A phenylalanine sits on one helix of this site, flanked by a leucine and an aspartate in a landscape otherwise rich in lysine and arginine. The target is a bacterial nucleic acid-binding protein (possibly one domain of it), and the binder is a 64-residue minibinder with two helices.

Target: MSRPIVLDSGPLGMVTNPKAKGVPLDCQFWLKTLLRRGERVAIPEIADYEVRRELLRAGLLRSLHRLDNLKQTLEYIPIQTETMLLAASLWAEARQTGQPTADAKALDGDVILSAQVRLLCDDNTEAIVATTNLAHLSRFINAFNWQSID

Starting binder: MKEEKIFEFFEFLIEDFENEIEFAIEYLKNNYNPDGQEEAIKMIKEIYKDFFEDVEEVLKKLEK

Predicted structure:
């Protein structure tokens, strides 16, 4: 079974932007290329939520349509009770061992995403996360800048 | 740009454009009143503008 590539909210935001130029447009072509090769790509519910709430706030009808289409065509990882229990453990561990200057709100998104990804993985299955910023996620999960994933 | 990738990129742009237009038409059908018509017209004009700009980016790469 090929490894799933899980989209963080950064790449997900770029691929839902109908006015994309430059890097965001490259990201959209990157996603299409992965799918043509039969790669598995998944949307974690936390990333959907983080992108969707902003699209709804701004009334961006075209972007919302793109997000809905991606949700229907890509794999979708729901949040479950086990997700939130694990995320709480990761959050507490990070605070106990961690960086006193870390943004607590950013940590919430990171641990929920990390929990969703960890619950996919077992000894025979490994997921990787495509992100625009490695720093916050690499302590929890196998994350890469999306441009380095091919 | 390698020949293979430029044609794949054009195919991507065309597919994206078709999906966008289909959405705008569906929106018009579901909102067939003066306000919905105005929004659909705006969407379609934006879709053409975005597509044209994306094609121009690819054409610039060919000119090099």
């Amino acid at each position: 079974m090929s490894r799933p590539i899980v989209l963080d909210s950064g790449p997900l935001g770029m691929v839902t932007n109908p006015k994309a130029k430059g890097v965001p447009l490259d990201c959209q072509f990157w996603l299409k290329t992965l799918l043509r090769r039969g790669e598995r790509v998944a949307i974690p519910e936390i990333a959907d939520y983080e992108v969707r709430r902003e699209l709804l706030r701004a009334g961006l009808l075209r972007s919302l349509h793109r997000l809905d289409n991606l949700k229907q065509t890509l794999e979708y990882i729901p949040i479950q009770t086990e997700t939130m229990l694990l995320a709480a453990s990761l959050w507490a561990e990070a605070r106990q061992t961690g960086q006193p200057t870390a943004d607590a709100k950013a940590l919430d998104g990171d641990v929920i995403l990390s929990a969703q990804v960890r619950l996919l993985c077992d000894d025979n299955t490994e997921a990787i996360v495509a992100t625009t910023n490695l720093a916050h996620l690499s302590r929890f999960i196998n994350a890469f800048n999306w441009q380095s994933i091919d | 740009m390698k020949e293979e990738k430029i044609f794949e990129f054009f195919e991507f742009l065309i597919e994206d454009f078709e999906n966008e237009i289909e959405f705008a038409i569906e929106y018009l059908k579901n909102n067939y009143n003066p306000d919905g018509q105005e929004e659909a017209i705006k969407m379609i004009k934006e879709i053409y503008k975005d597509f044209f700009e994306d094609v121009e980016e690819v054409l610039k790469k060919l000119e090099k």

Every structure and effect described here is computed for the interface, and none has been measured. Mutations are always in the binder, and each mutant is made from the best design so far, initially the starting one.

The first mutant is Phe9Tyr/Tyr27Phe/Glu53Asp. On the target, Phe9 rests against Leu25 and Phe29, Tyr27 touches Leu61, and Glu53 pairs with Lys21. Our model suggests these mutations hardly affect recognition, so the starting design stays. Tyr9 adds a hydrogen bond to target Asp26, but these conservative swaps otherwise keep their partners.

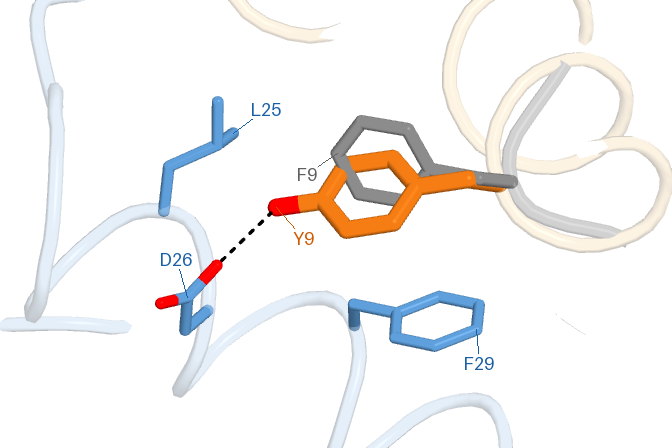
Phe9Tyr beside target Leu25, Asp26 and Phe29, with the old side chain gray, the new one orange and target residues blue. Each close-up shows one of several predicted models, with close polar atoms joined by dashes; the discussion ignores those that don't recur across predictions.

Next comes Asp16Glu/Met43Arg/Glu53Leu, at positions that meet target Arg66, Leu61 and Lys21, respectively. I'd call it a heavy loser for predicted binding, and it is dropped. No reliable bound structure emerges to inspect. Removing an acid and adding an arginine plausibly suits this positive surface poorly.

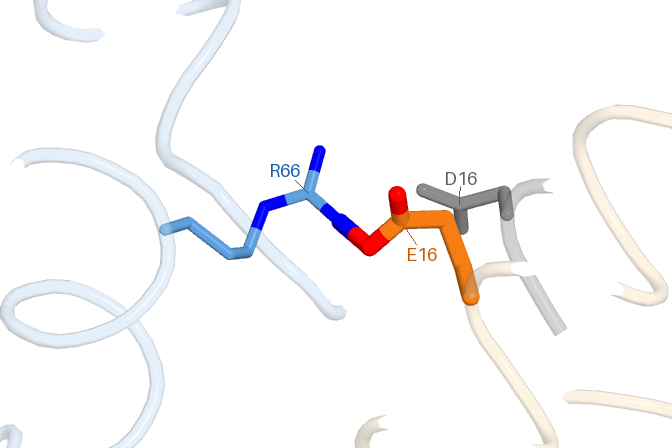
Asp16Glu with target Arg66.

In Phe12Val/Glu39Asp, the original ring lies across target Leu25, Gln28, Phe29 and Lys32, while Glu39 touches target Leu61. The predicted consequence is preserved binding, and the starting design stands. Asp39 loses its contact, but Val12 still reaches target Phe29 and Lys32. Binder Leu13 also moves against Phe29, perhaps compensating for the smaller neighbor.

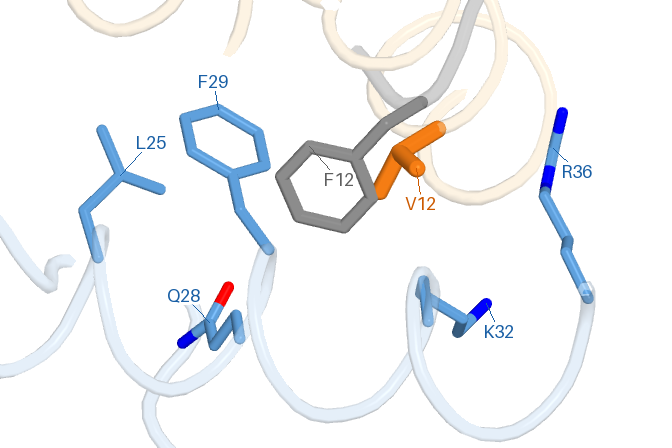
Phe12Val with target Leu25, Gln28, Phe29 and Lys32.

Glu20Asp/Asp50Pro changes two acids: Glu20 bridges target Arg62 and Arg66, and Asp50 meets target Lys19 and Arg62. This binder underperforms the best design so far in the model and is set aside. Asp20 keeps both salt bridges, whereas Pro50 has only a backbone hydrogen bond to target Lys21. I suspect the proline, which removes a charge and tends to distort helices.

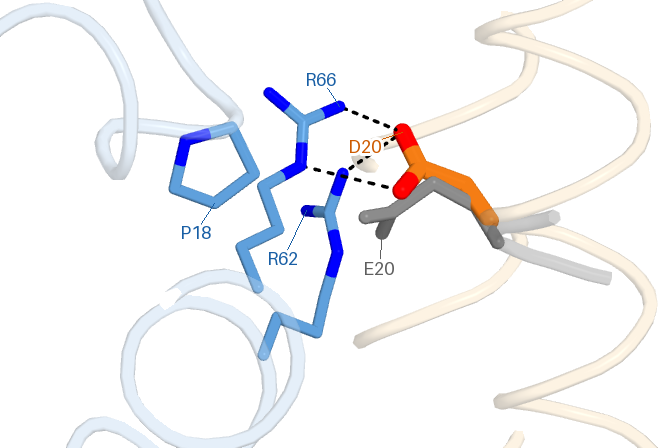
Glu20Asp with target Arg62 and Arg66.

With Asn19Ser/Asp54Thr, Asn19 has no stable partner beforehand and Asp54 lies against target Leu25. Compared with the best design so far, the mutant shows a predicted gain in affinity and takes its place. Thr54 stays on the leucine, and Ser19 grazes target His65 and Asn69. Binder Glu57 now bonds to the backbone of target Gly22, and binder Lys61 pairs with target Asp26. An uncharged side chain probably suits the leucine better, though either mutation could be responsible.

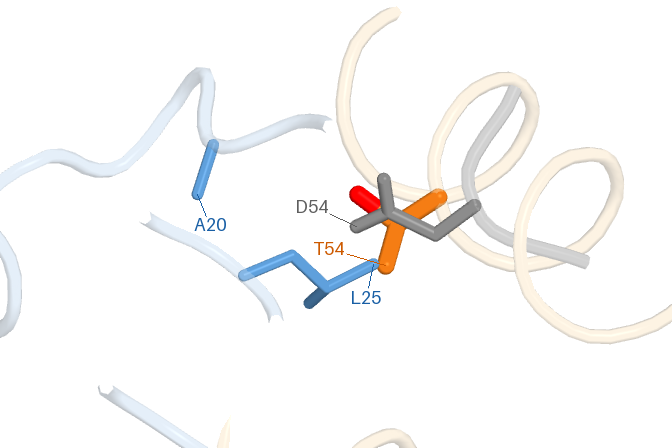
Asp54Thr with target Ala20 and Leu25.

Phe12Asn/Leu13Ile alters two residues resting on target Phe29, with Phe12 also touching target Lys32. The variant's modelled grip is no tighter or looser than before, so it is not kept. Asn12 retains both contacts and hydrogen-bonds to target Arg36, which may offset Ile13 only brushing Phe29.

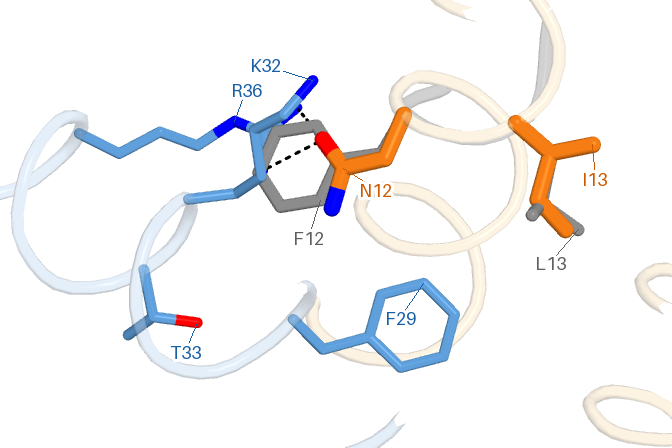
Phe12Asn/Leu13Ile with target Phe29, Lys32 and Arg36.

Phe9Arg replaces a ring that leans on target Phe29. Our model suggests it enhances recognition, and it is carried forward. Arg9 still lies against Phe29 and forms a salt bridge with target Asp26, which binder Lys61 releases. Arginine likely fits because its long stem can cover the ring while its charged tip reaches the acid.

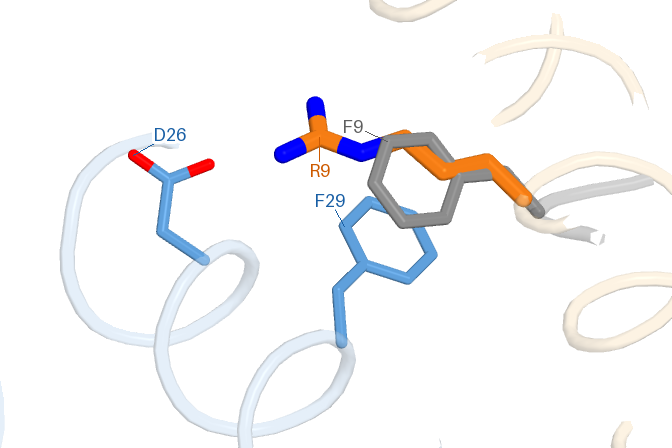
Phe9Arg with target Asp26 and Phe29.

In Glu20Met/Glu39Asn, Glu20 starts out paired with target Arg62 and Arg66, and Glu39 just grazes target Leu61. I'd call this a major loser for predicted binding, and it is discarded. Met20 touches both arginines but cannot balance their charge, while Asn39 has no lasting contact. The lost salt bridges are the likelier cause.

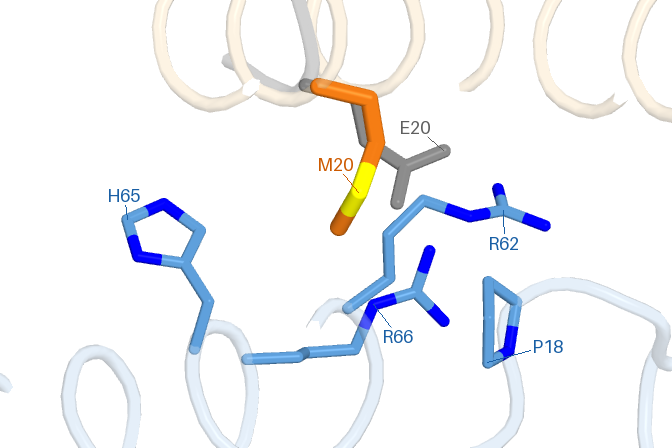
Glu20Met with target Arg62 and Arg66.

Ile47Thr changes a helix 2 residue lying against target Arg62. The computed consequence is essentially unchanged binding, so Ile47 stays. Threonine hydrogen-bonds to the same arginine, apparently an even trade for the nonpolar contact.

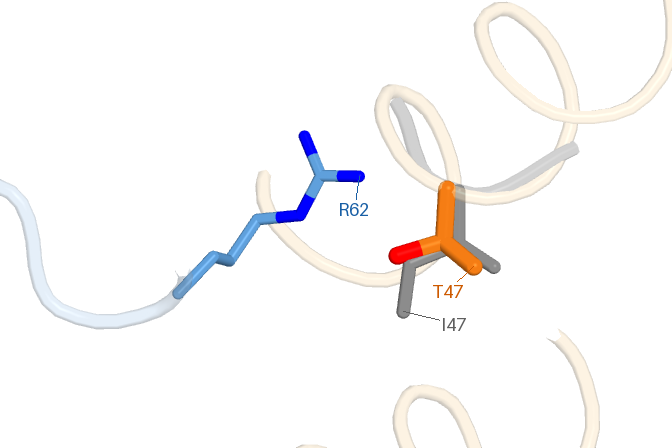
Ile47Thr with target Arg62.

Then there is Phe12Glu/Thr54Leu. Phe12 now spans target Phe29, Lys32, Thr33 and Arg36, and Thr54 touches target Leu25. The model has this binder underperforming the best design so far, and it is left behind. Leu54 still meets the leucine. Glu12 pairs with target Arg36 but leaves Phe29, and binder Glu15 loses its own bridge to Arg36. Trading ring contact for a redundant charge may be the cost.

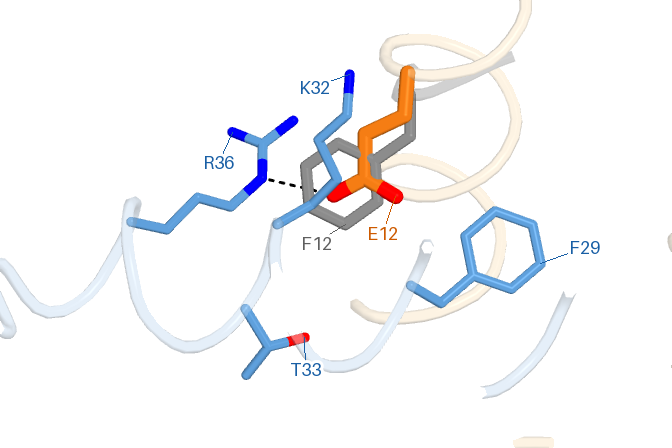
Phe12Glu with target Phe29, Lys32, Thr33 and Arg36.

Arg9His/Phe23Leu/Ile47Thr involves the residues facing target Asp26 and Phe29, Leu61 and His65, and Arg62, respectively. Against the best design so far, it shows a predicted loss of affinity and is not retained. His9 keeps Phe29 but loses the salt bridge, Leu23 shifts from Leu61 toward Arg62, and Thr47 scarcely reaches Arg62. Since Ile47Thr alone is neutral, I suspect the other two.

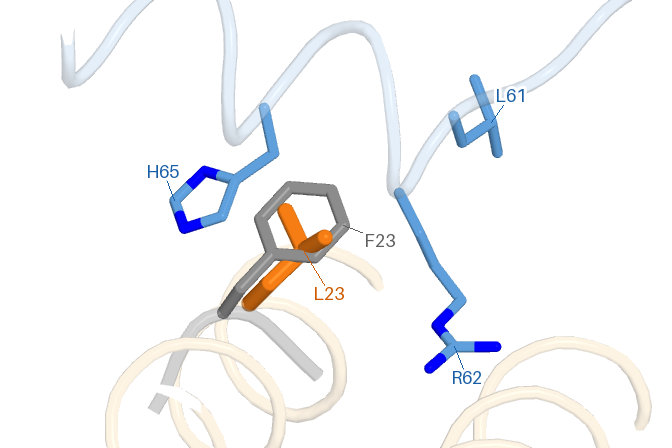
Phe23Leu with target Leu61, Arg62 and His65.

Glu20Asp, this time alone, shortens the acid between target Arg62 and Arg66. The predicted grip is about as tight as before, and Glu20 remains. Both bridges survive, although binder Glu46 loses its link to Arg62. Charge seems to matter more than length here, which also points to Pro50 in the earlier pair.

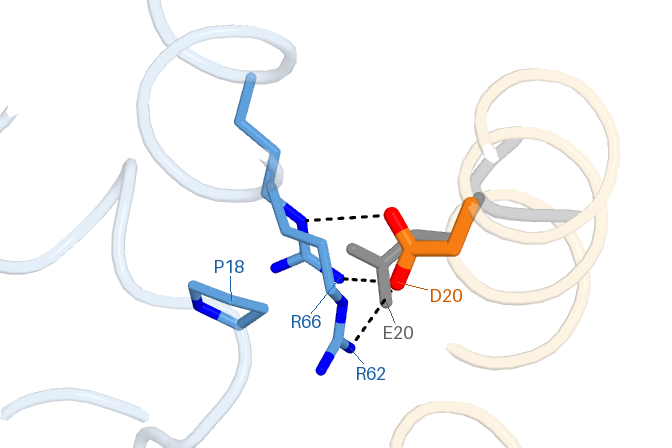
Glu20Asp with target Arg62 and Arg66.

Glu20Ser/Met43Ile changes that same acid together with Met43, which rests on target Arg62. Our model suggests this greatly hinders recognition, so it goes no further. Ile43 keeps its contact, but Ser20 hardly reaches either arginine. As with methionine, the missing negative charge is the likely explanation, although neither mutation is tested alone.

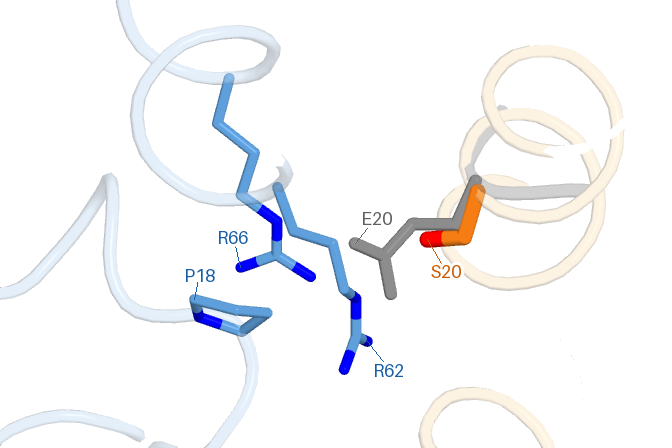
Glu20Ser with target Arg62 and Arg66.

Glu11Gln neutralizes an acid paired with target Arg36. I'd call it neutral for predicted binding, and it is not adopted. Gln11 only skims the arginine, but binder Glu15 still pairs with it, which probably makes one bridge dispensable.

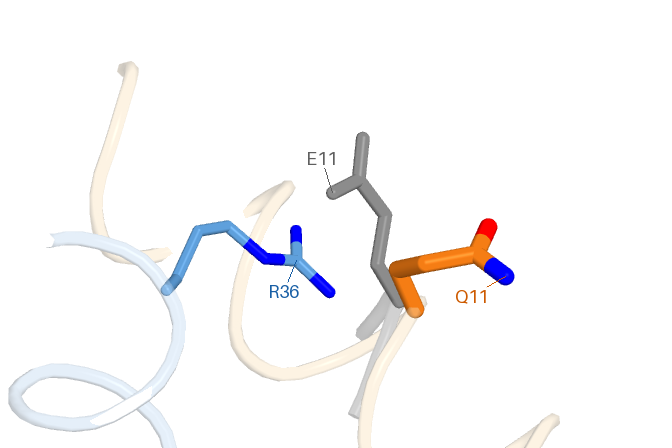
Glu11Gln with target Arg36.

Glu46Asp shortens a salt-bridge partner of target Arg62. The expected consequence is preserved binding, leaving Glu46 in place. Asp46 falls almost out of reach, but binder Glu20 still holds that arginine, so this bridge looks secondary.

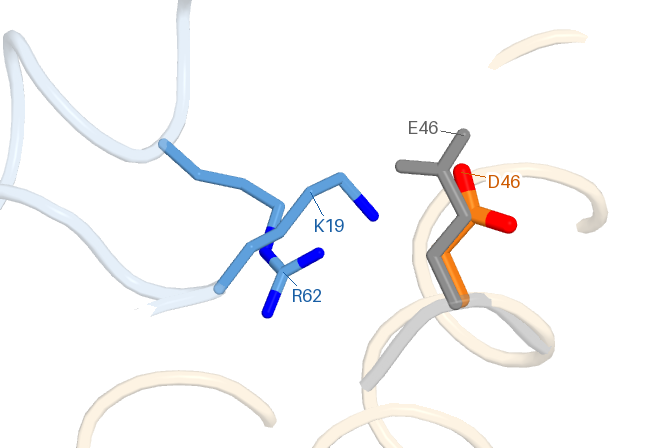
Glu46Asp with target Lys19 and Arg62.

Glu11Trp/Phe12Glu/Glu15Tyr replaces two acids paired with target Arg36, plus the ring covering target Phe29 and its neighbors. This binder is predicted to underperform the best design so far and is dropped. Neither new aromatic finds a stable partner, and Glu12 again reaches Arg36 while leaving Phe29. Both the lost bridges and the lost ring contact could contribute.

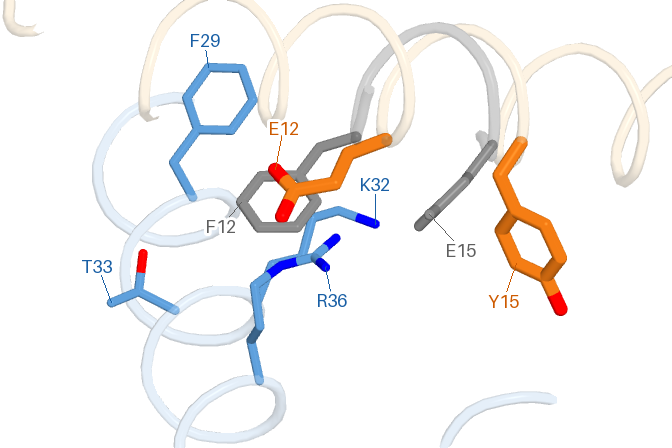
Phe12Glu/Glu15Tyr with target Phe29, Lys32 and Arg36.

In Glu8Gln/Phe12Ile/Glu39Ile, Glu8 originally hydrogen-bonds to target Thr33 and touches Arg36, Phe12 covers the patch around target Phe29, and Glu39 grazes target Leu61. Relative to the best design so far, computed affinity is about unchanged, and nothing is carried over. Gln8 and Ile39 reproduce the old contacts, while Ile12 keeps target Phe29 and Lys32, which seems to be enough.

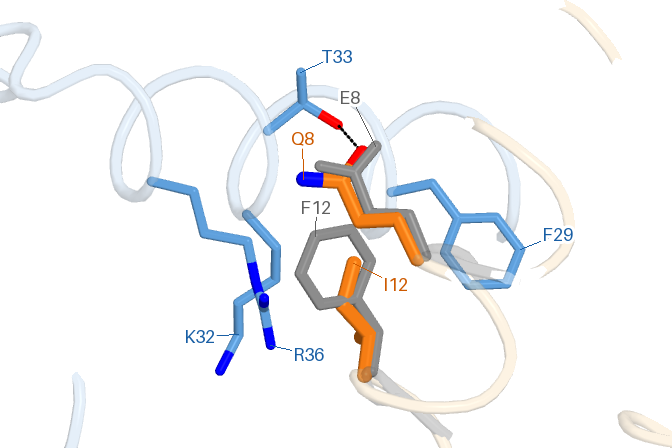
Phe12Ile/Glu8Gln with target Phe29, Lys32, Thr33 and Arg36.

Asn30Lys/Tyr32Pro/Thr54Gln combines two positions without lasting target contacts, one in helix 1 and one in the loop, with Thr54 on target Leu25. The variant's predicted grip is tighter than before, making it the best design so far. Gln54 keeps the leucine contact and hydrogen-bonds to the backbone of target Pro18 and Ala20. Its longer reach and amide tip offer a plausible explanation, though Lys30 and Pro32, still away from the target, could help indirectly.

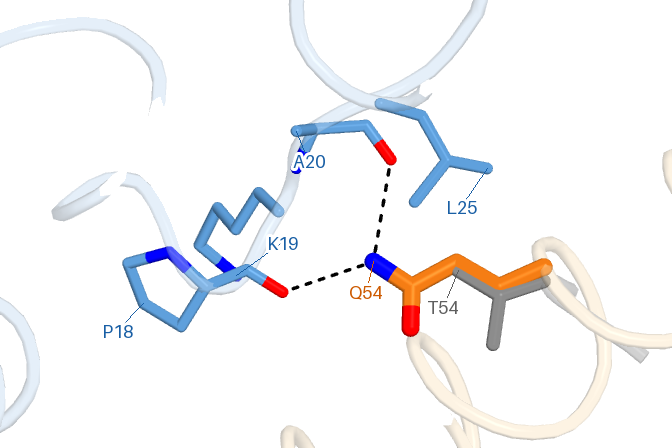
Thr54Gln with target Pro18, Ala20 and Leu25.

On this background, Glu20Asp again shortens the partner of target Arg62 and Arg66. Our model suggests it leaves recognition about the same, so Glu20 stays. Both bridges persist and binder Glu46 again releases Arg62, consistent with either acid serving at position 20.

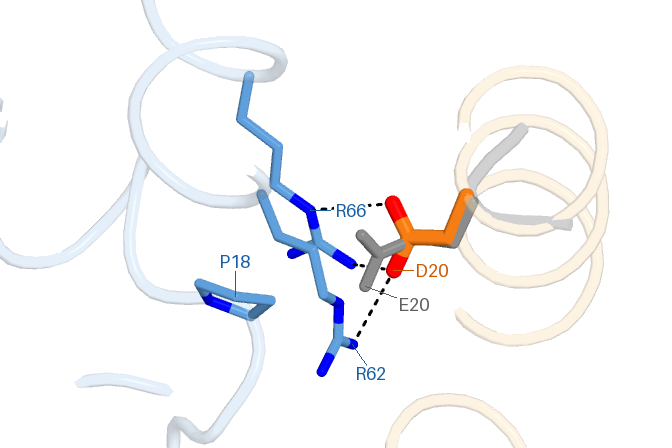
Glu20Asp with target Arg62 and Arg66.

The overall best carries Phe9Arg/Asn19Ser/Asn30Lys/Tyr32Pro/Asp54Gln. It is predicted to bind far better than the starting design, with a confidently modelled interface.

Final binder: MKEEKIFERFEFLIEDFESEIEFAIEYLKKNPNPDGQEEAIKMIKEIYKDFFEQVEEVLKKLEK

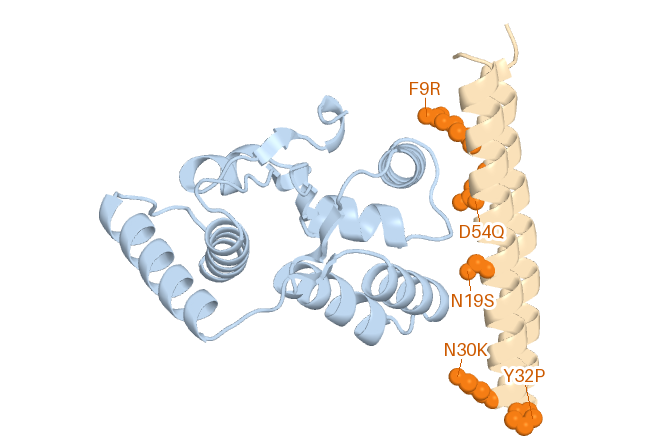
The final complex, with the target pale blue, the binder pale orange and side chains that differ from the start as orange spheres.

So what does this target want? The predictions favor an acid at binder position 20, either glutamate or aspartate, between target Arg62 and Arg66. They favor arginine at position 9, covering target Phe29 and pairing with Asp26, the only gain traced to a single mutation. Position 12 accepts several uncharged side chains that stay against target Phe29. At position 54, glutamine appears to suit target Leu25 and the nearby loop backbone.

Around these, the favored design keeps binder Phe23 on target Leu61 and His65, Asp50 by target Lys19 and Arg62, and a group of acids near target Arg36. The bridges from binder Glu11 and Glu46 are individually expendable. The predictions argue against neutralizing position 20, glutamate at 12, proline at 50 and swapping several acids' worth of charge away from this basic surface, though each warning comes from mutants carrying more than one change.